The target is a bacterial methyltransferase type 11 domain-containing protein.

Target sequence: MLILNKELSGHILDIGGGGEGIIGRLYQSQVTAIDHRQEELDEAPSGFEKVLMDATDLQFPAFSFEHVTFFFTLMFMDADVQEKAIKEAARVLIPGGLLHIWDCDIESAYPEPFCISLEIQLPGERISTTYGVGKLGTQNEDSISSLCAEAGLIPVTQQRGPDGFHMVWQKSRMVNHK

Starting binder: GLSEQEQANLQATIDEVLERQPELLGDPAKLEENLLWIRRAAVKFKDQFSPEKFKDVAVKAVRRRLAYSN

Predicted complex (target, then binder):
């Protein structure tokens, strides 16, 4: 059981925010959700802004969001795409802003199929979903952490449970001011 | 390895994936990649999901893979 409570304030960019729209369901009008497929955005519930956009080339200026989230989204990207998307996330965060990643270890590579089933408890709502993927390479908490560090982010928390992991990374403040 | 009924269920899943993602018919490399995944997943997960649940998983897996593969 993955339990999510409303703890973030400010604007949130949810990358891969179509489908069930978990982050958008939780934070509502605080969220701009992007996805590369319109069908994913059309499936997601109302209550937040939805924009068709490539995660590797975000159409926002630097310093636009207090938070960026990847909720079980990186698992659908190969390592090159993960790196580019994380660098774009770091660019659009304000100084001191936070990157949140929920994902899982995938220790099997293409052509071996992988799936994970989640039970997600939101305030007043429980959602069951299954994510299936055929990933070209593996991923794990360490490989994703390396990408975040290479994007210049500073680790804040890393938690692991039976339903994967949750990481929080911070964009440093700009030089010369606090 | 699949029974006659399991093969029919697999074909129904493939048919729905192609109906929802018709662009695959114009991209042979992506078509082959996604069909290989569906066929291997049907064998691997045949005792874990009902036919309808597996179809849902497969449709979403292909859609989300296409979202990040251009």
């Amino acid at each position: 059981m993955l339990i999510l409570n409303k703890e973030l304030s400010g604007h949130i960019l949810d990358i891969g925010g179509g489908g069930e729209g978990i982050i958008g369901r939780l934070y509502q009008s605080q969220v701009t959700a992007i996805d590369h497929r319109q069908e994913e955005l059309d499936e997601a519930p109302s209550g937040f802004e939805k924009v068709l956009m490539d995660a590797t080339d975000l159409q926002f200026p630097a310093f636009s969001f207090e938070h960026v989230t990847f909720f079980f989204t990186l698992m659908f990207m190969d390592a090159d795409v993960q790196e580019k998307a994380i660098k774009e996330a770091a660019r659009v965060l304000i100084p001191g802003g936070l990157l949140h990643i929920w994902d899982c270890d995938i220790e099997s590579a293409y052509p071996e199929p992988f799936c994970i089933s989640l039970e997600i408890q939101l305030p007043g709502e429980r959602i069951s979903t299954t994510y299936g993927v055929g990933k070209l390479g593996t991923q794990n908490e360490d490989s994703i952490s390396s990408l975040c560090a290479e994007a210049g982010l500073i680790p804040v928390t890393q938690q692991r449970g039976p339903d994967g992991f949750h990481m929080v990374w911070q964009k440093s403040r700009m030089v010369n001011h606090k | 390895g699949l029974s006659e009924q399991e093969q029919a269920n697999l074909q129904a899943t493939i048919d729905e994936v192609l109906e929802r993602q018709p662009e695959l018919l114009g991209d042979p490399a992506k078509l082959e990649e996604n069909l290989l995944w569906i066929r291997r997943a049907a064998v691997k997960f045949k005792d874990q999901f009902s036919p309808e649940k597996f179809k849902d998983v497969a449709v979403k897996a292909v859609r989300r893979r296409l979202a990040y593969s251009n």

All structures and outcomes here are computed predictions, not laboratory measurements.

Problem: In the first step, what does Q21S/E33R/R65E do to the binder?

Solution: It performs about the same in silico and is not kept. Binder Q21 gives up hydrogen bonds to target R37 and E39, position 65 loses its salt bridge to target D78, and position 33 still rests on target Y110. Those polar links may be dispensable, or the edits may offset one another.

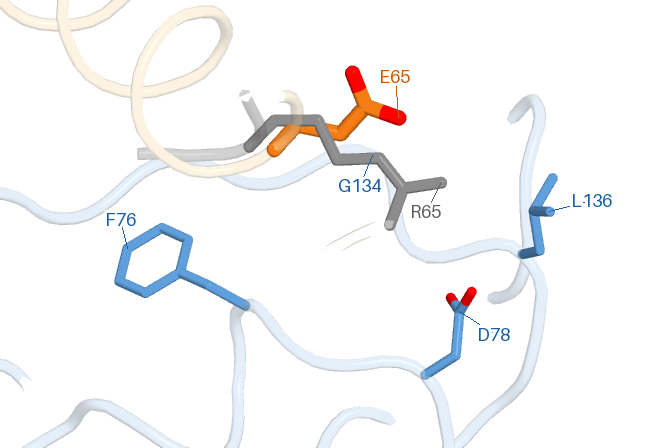
R65E near target F76, D78 and G134, with the old side chain gray, the new one orange and the target blue. The close-ups each come from a single predicted structure, whose polar contacts are dashed; a bond that most other predictions lack is treated as absent in the text.

Problem: How does E23K/R65I fare?

Solution: It is predicted to weaken binding greatly. The binder loses salt bridges from E23 to target R37 and from R65 to target D78, and E33 leaves target Y110. Since losing the D78 bridge is tolerated in step 1, suspicion falls on the positive lysine near R37, though the isoleucine may contribute.

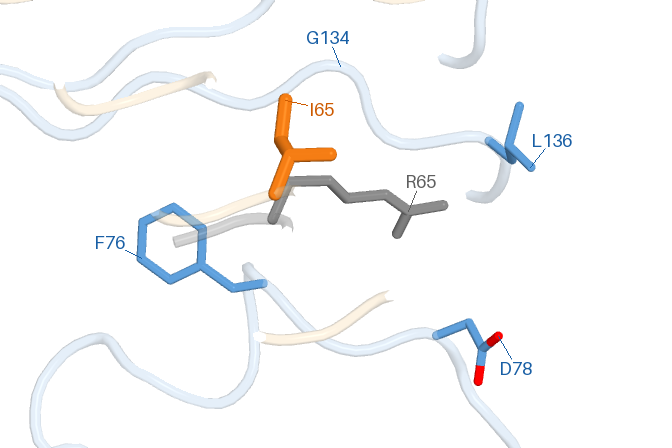
R65I beside target F76, D78 and G134.

Problem: What follows from R20N/A41L?

Solution: The variant underperforms badly in silico, with no reliable placement on the target. Binder R20 only grazes target E39, whereas A41 sits against target P113, where leucine may be too bulky.

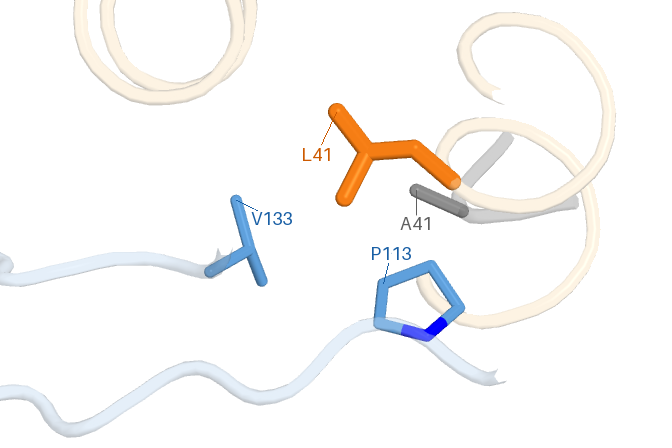
A41L with target P113 and V133.

Problem: What is the effect of E23M/L36S/L66V?

Solution: Binding is predicted to weaken. Methionine cannot keep the binder's salt bridge to target R37, and serine gives up most of the leucine's packing against target Y110 and P111. Either loss could matter, while binder position 66 only brushes R37 before and after.

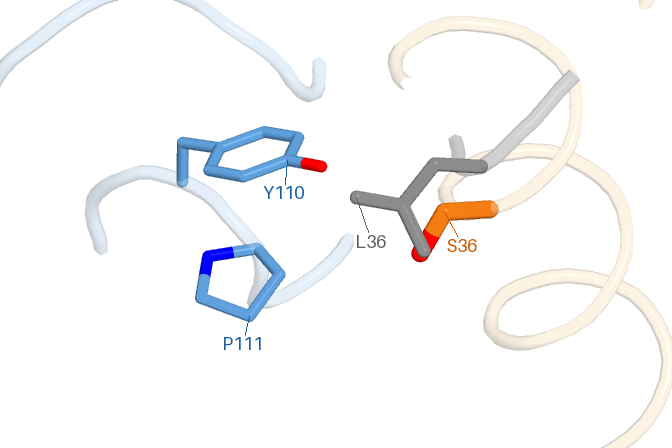
L36S next to target Y110 and P111.

Problem: Where does A41G/V57M/A67S leave the design?

Solution: It comes out roughly level in silico and is set aside. Binder G41 nearly loses touch with target P113, and position 57 shifts from target T130 to G132. Binder S67 keeps the backbone hydrogen bond to target H36, which needs no particular side chain.

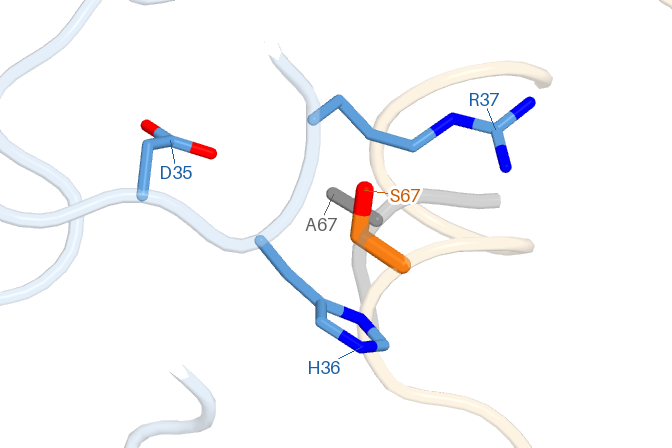
A67S alongside target D35, H36 and R37.

Problem: What happens with R20L/E33R?

Solution: This pair is predicted to strengthen binding and becomes the best design so far. The contacts do not explain why: binder L20 has no lasting target contact, R33 lies on target Y110 as glutamate did, and the salt bridge from binder K60 to target E20 disappears. Leucine might help the binder's first helix instead.

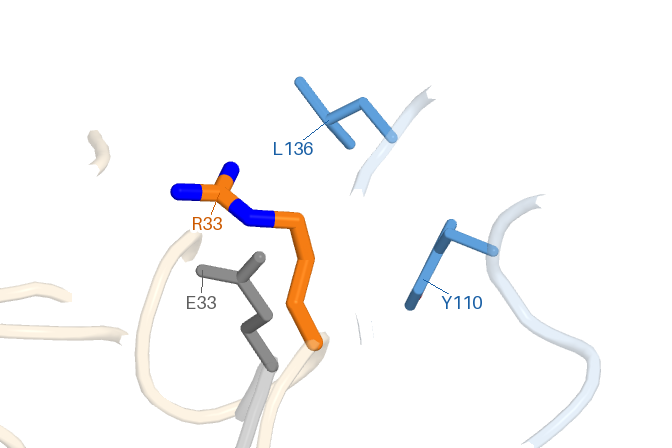
E33R with target Y110 and L136.

Problem: How does L20R/R33E/A61F compare with that design?

Solution: It underperforms by a wide margin in silico. Both edits from step 6 are undone, while binder position 61, in the fourth helix, moves from target G132 to V133 and G134. With the earlier gain reversed, the ring cannot be blamed alone.

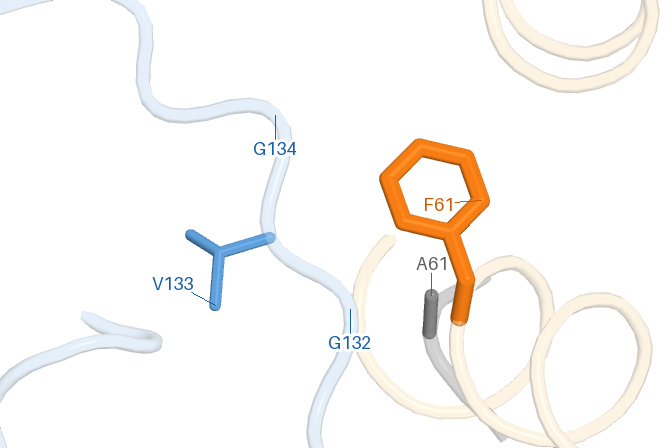
A61F against target G132, V133 and G134.

Problem: What does Q48F/S69M change?

Solution: It is predicted to weaken binding. Binder Q48 lightly touches target C115, and S69 skims target F76 and D78, but neither replacement finds a steady partner. The edits seem to add greasy surface without burying it, and binder Y68 also slips off target H36.

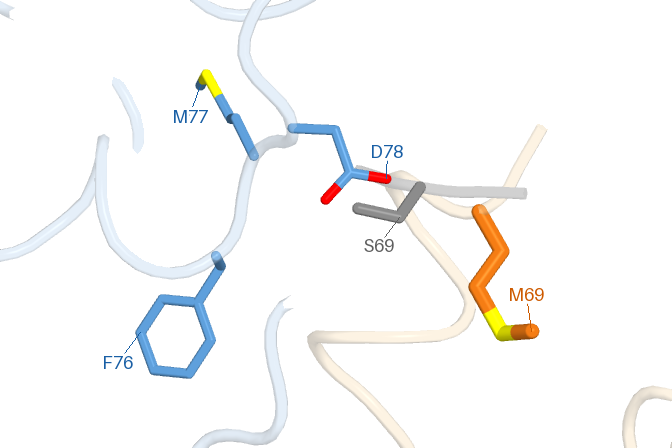
S69M near target F76, M77 and D78.

Problem: How does the binder respond to R33E/A67S?

Solution: It underperforms in silico. Binder position 33 stays on target Y110, S67 keeps the backbone bond to target H36, and K60 regains its bridge to target E20. Binder Y68 again loses H36, perhaps displaced as the serine settles against it.

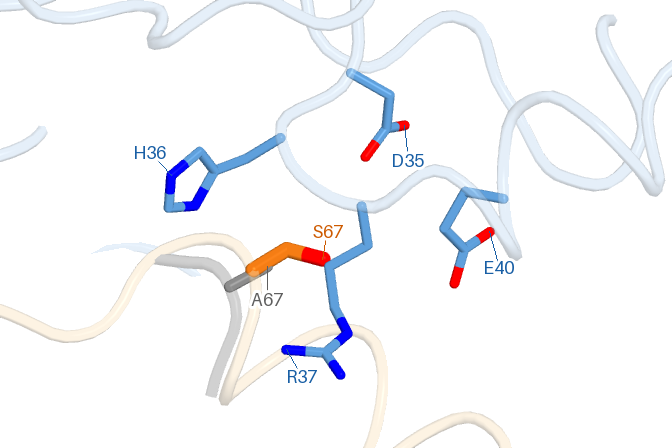
A67S among target D35, H36, R37 and E40.

Problem: What comes of R40K/F49M?

Solution: Predicted binding is essentially unchanged, and the edits are dropped. Binder K40 covers target P111 and P113 as arginine did, suggesting that a long side-chain stem suits these prolines. Binder M49 makes only faint contact with target C115 and T130, where phenylalanine packed, at little apparent cost.

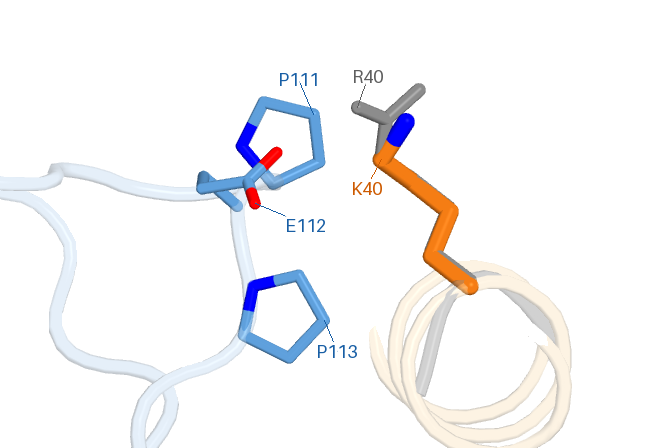
R40K beside target P111, E112 and P113.

Problem: What about R33E/K55R/A61Y?

Solution: The trio is predicted to weaken binding. Binder position 33 remains on target Y110, position 55 stays clear of the target, and Y61 trades alanine's contact with target G132 for V133. Binder W37 and R65 both lose target G134, so the ring may disturb its neighbors in this combination.

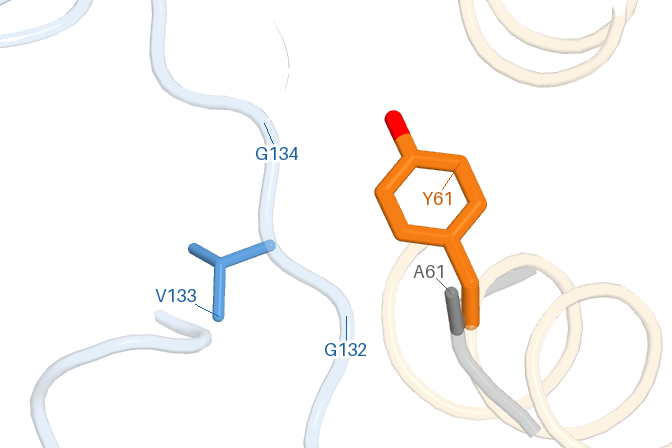
A61Y with target G132, V133 and G134.

Problem: How does R33Q/F49K/A61L perform?

Solution: It underperforms severely in silico, and its binding position is uncertain. The edits alter the binder's contacts with target Y110, with C115 and T130, and with G132, respectively. A charged lysine may suit the phenylalanine's site poorly, but no edit is isolated.

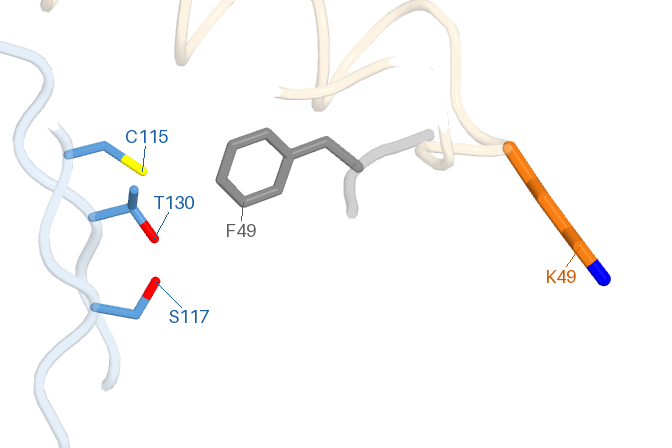
F49K near target C115, S117 and T130, with the variant laid onto the earlier design's pose.

Problem: What is the result of R33E/F49M/A61P?

Solution: Predicted binding weakens sharply, and no trustworthy complex emerges. F49M is tolerated in step 10, and the starting binder docks with E33. That points toward proline, which probably disrupts the fourth helix where binder A61 meets target G132.

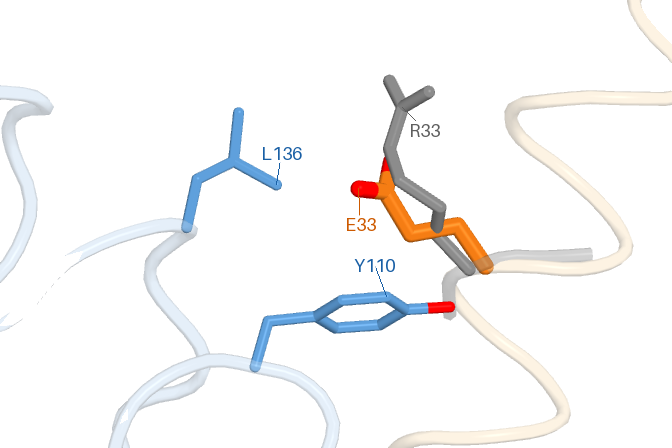
R33E by target Y110 and L136, with the variant overlaid on the earlier design's pose.

Problem: How does R33Y/K44L/V57A turn out?

Solution: It underperforms heavily in silico, with no dependable docking. Leucine cannot reproduce binder K44's salt bridge to target E112 or its hydrogen bond to the backbone of P113. Alanine also offers target T130 less to pack against, and the effect of tyrosine beside target Y110 is unknown.

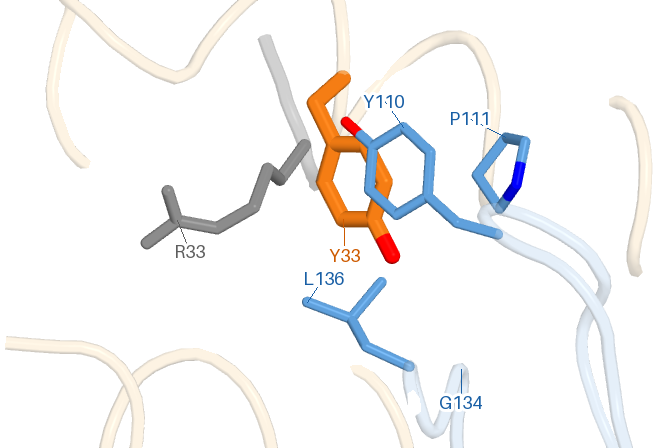
R33Y with target Y110, P111, G134 and L136.

Problem: What does R40M/F45L/Y68M do?

Solution: A large weakening of binding is predicted, and the model cannot place the binder with confidence. Binder R40 had rested on target P111 and P113, F45 on target P113, F114 and C115, and Y68 on target H36, F76 and M77. Removing both aromatic rings plausibly costs too much packing.

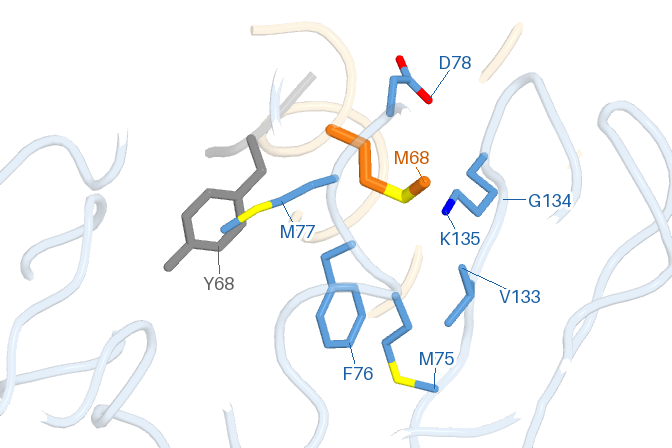
Y68M near target F76, M77 and D78, with the variant superimposed on the earlier design's pose.

Problem: Where does K53F/Y68K/S69N land?

Solution: It underperforms greatly in silico, leaving the pose unresolved. Binder K53 and S69 make only glancing contacts, with target T130 and with F76 and D78, respectively. The likelier cause is replacing the binder's ring against target F76 and M77 with a charged chain.

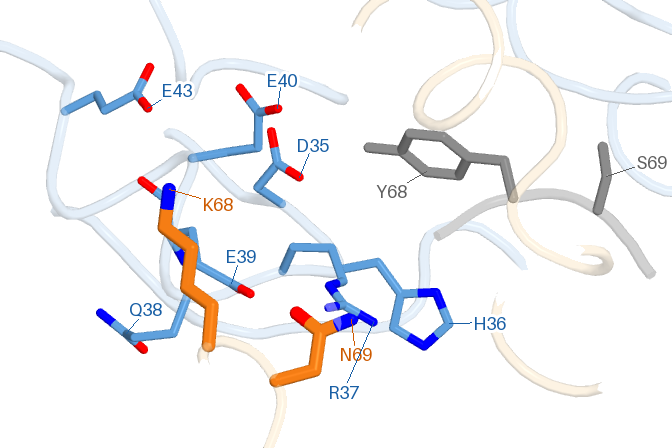
Y68K/S69N and target H36, R37 and E40, with the variant set onto the earlier design's pose.

Problem: What is the outcome of R33E/V57I/A61Y?

Solution: It outperforms the best design so far in silico and takes its place. Binder E33 stays on target Y110, I57 packs against target T130, and Y61 lies on target V133 while hydrogen bonding to the backbone of G134. Binder R65 exchanges its own bond to G134 for one to the backbone of target F76.

Step 11 also has R33E/A61Y, but with K55R instead of V57I. The tyrosine's value therefore seems to depend on context, with the larger isoleucine perhaps helping to seat the helix.

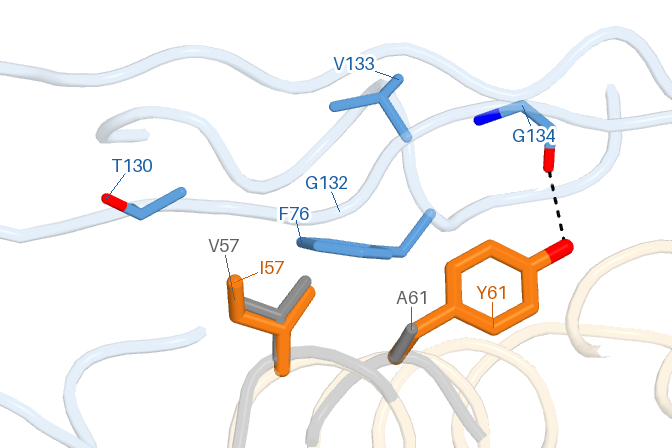
A61Y/V57I with target T130, G132, V133 and G134.

Problem: How does A41N/L66W/Y68F compare?

Solution: It is predicted to weaken binding substantially, and the pose becomes unreliable. Asparagine puts a larger, polar group against target P113, tryptophan adds bulk near target R37, and binder position 68 loses its hydroxyl near target T73, F76 and M77. Their effects cannot be separated.

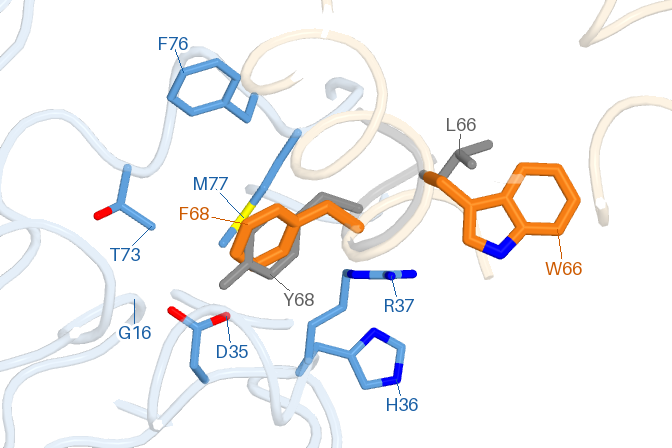
Y68F/L66W among target H36, R37, T73, F76 and M77.

The best design overall comes from step 17 and differs from the start by R20L/V57I/A61Y. It far outperforms the starting binder in silico, with a confidently modelled interface.

Final binder: GLSEQEQANLQATIDEVLELQPELLGDPAKLEENLLWIRRAAVKFKDQFSPEKFKDIAVKYVRRRLAYSN

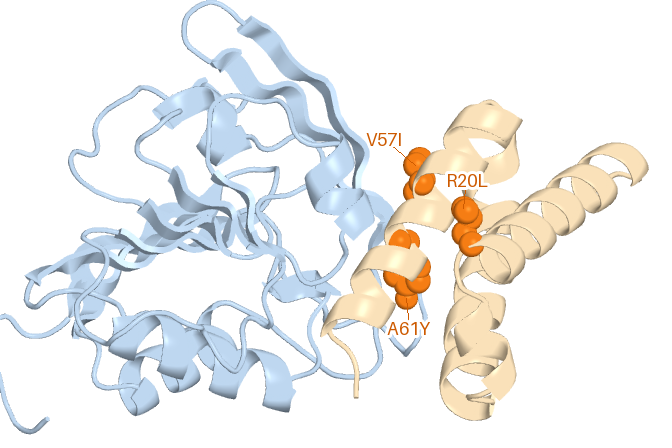
The final complex, with the target pale blue, the binder pale orange and the side chains that differ from the start as orange spheres.

The predictions favor a third helix that wraps target P111 and P113. Binder W37 and F45 supply rings, position 41 stays small, position 40 takes arginine or lysine, and K44 pairs with target E112. In the fourth helix, they favor I57 on target T130 together with Y61 along V133 and G134, and Y68 against target F76 and M77.

Complementary charges complete the modelled interface: binder E23 meets target R37, binder R63 and R64 meet target E40, and binder R65 meets target D78, though that last bridge appears less essential. Leucine at binder position 20 is retained without a clear role in contact.

The predictions disfavor variants with proline in the fourth helix, larger side chains at 41, or replacements for E23, K44, F45 or Y68. Each of these edits comes with others, so the warnings are firmest for the combinations tried.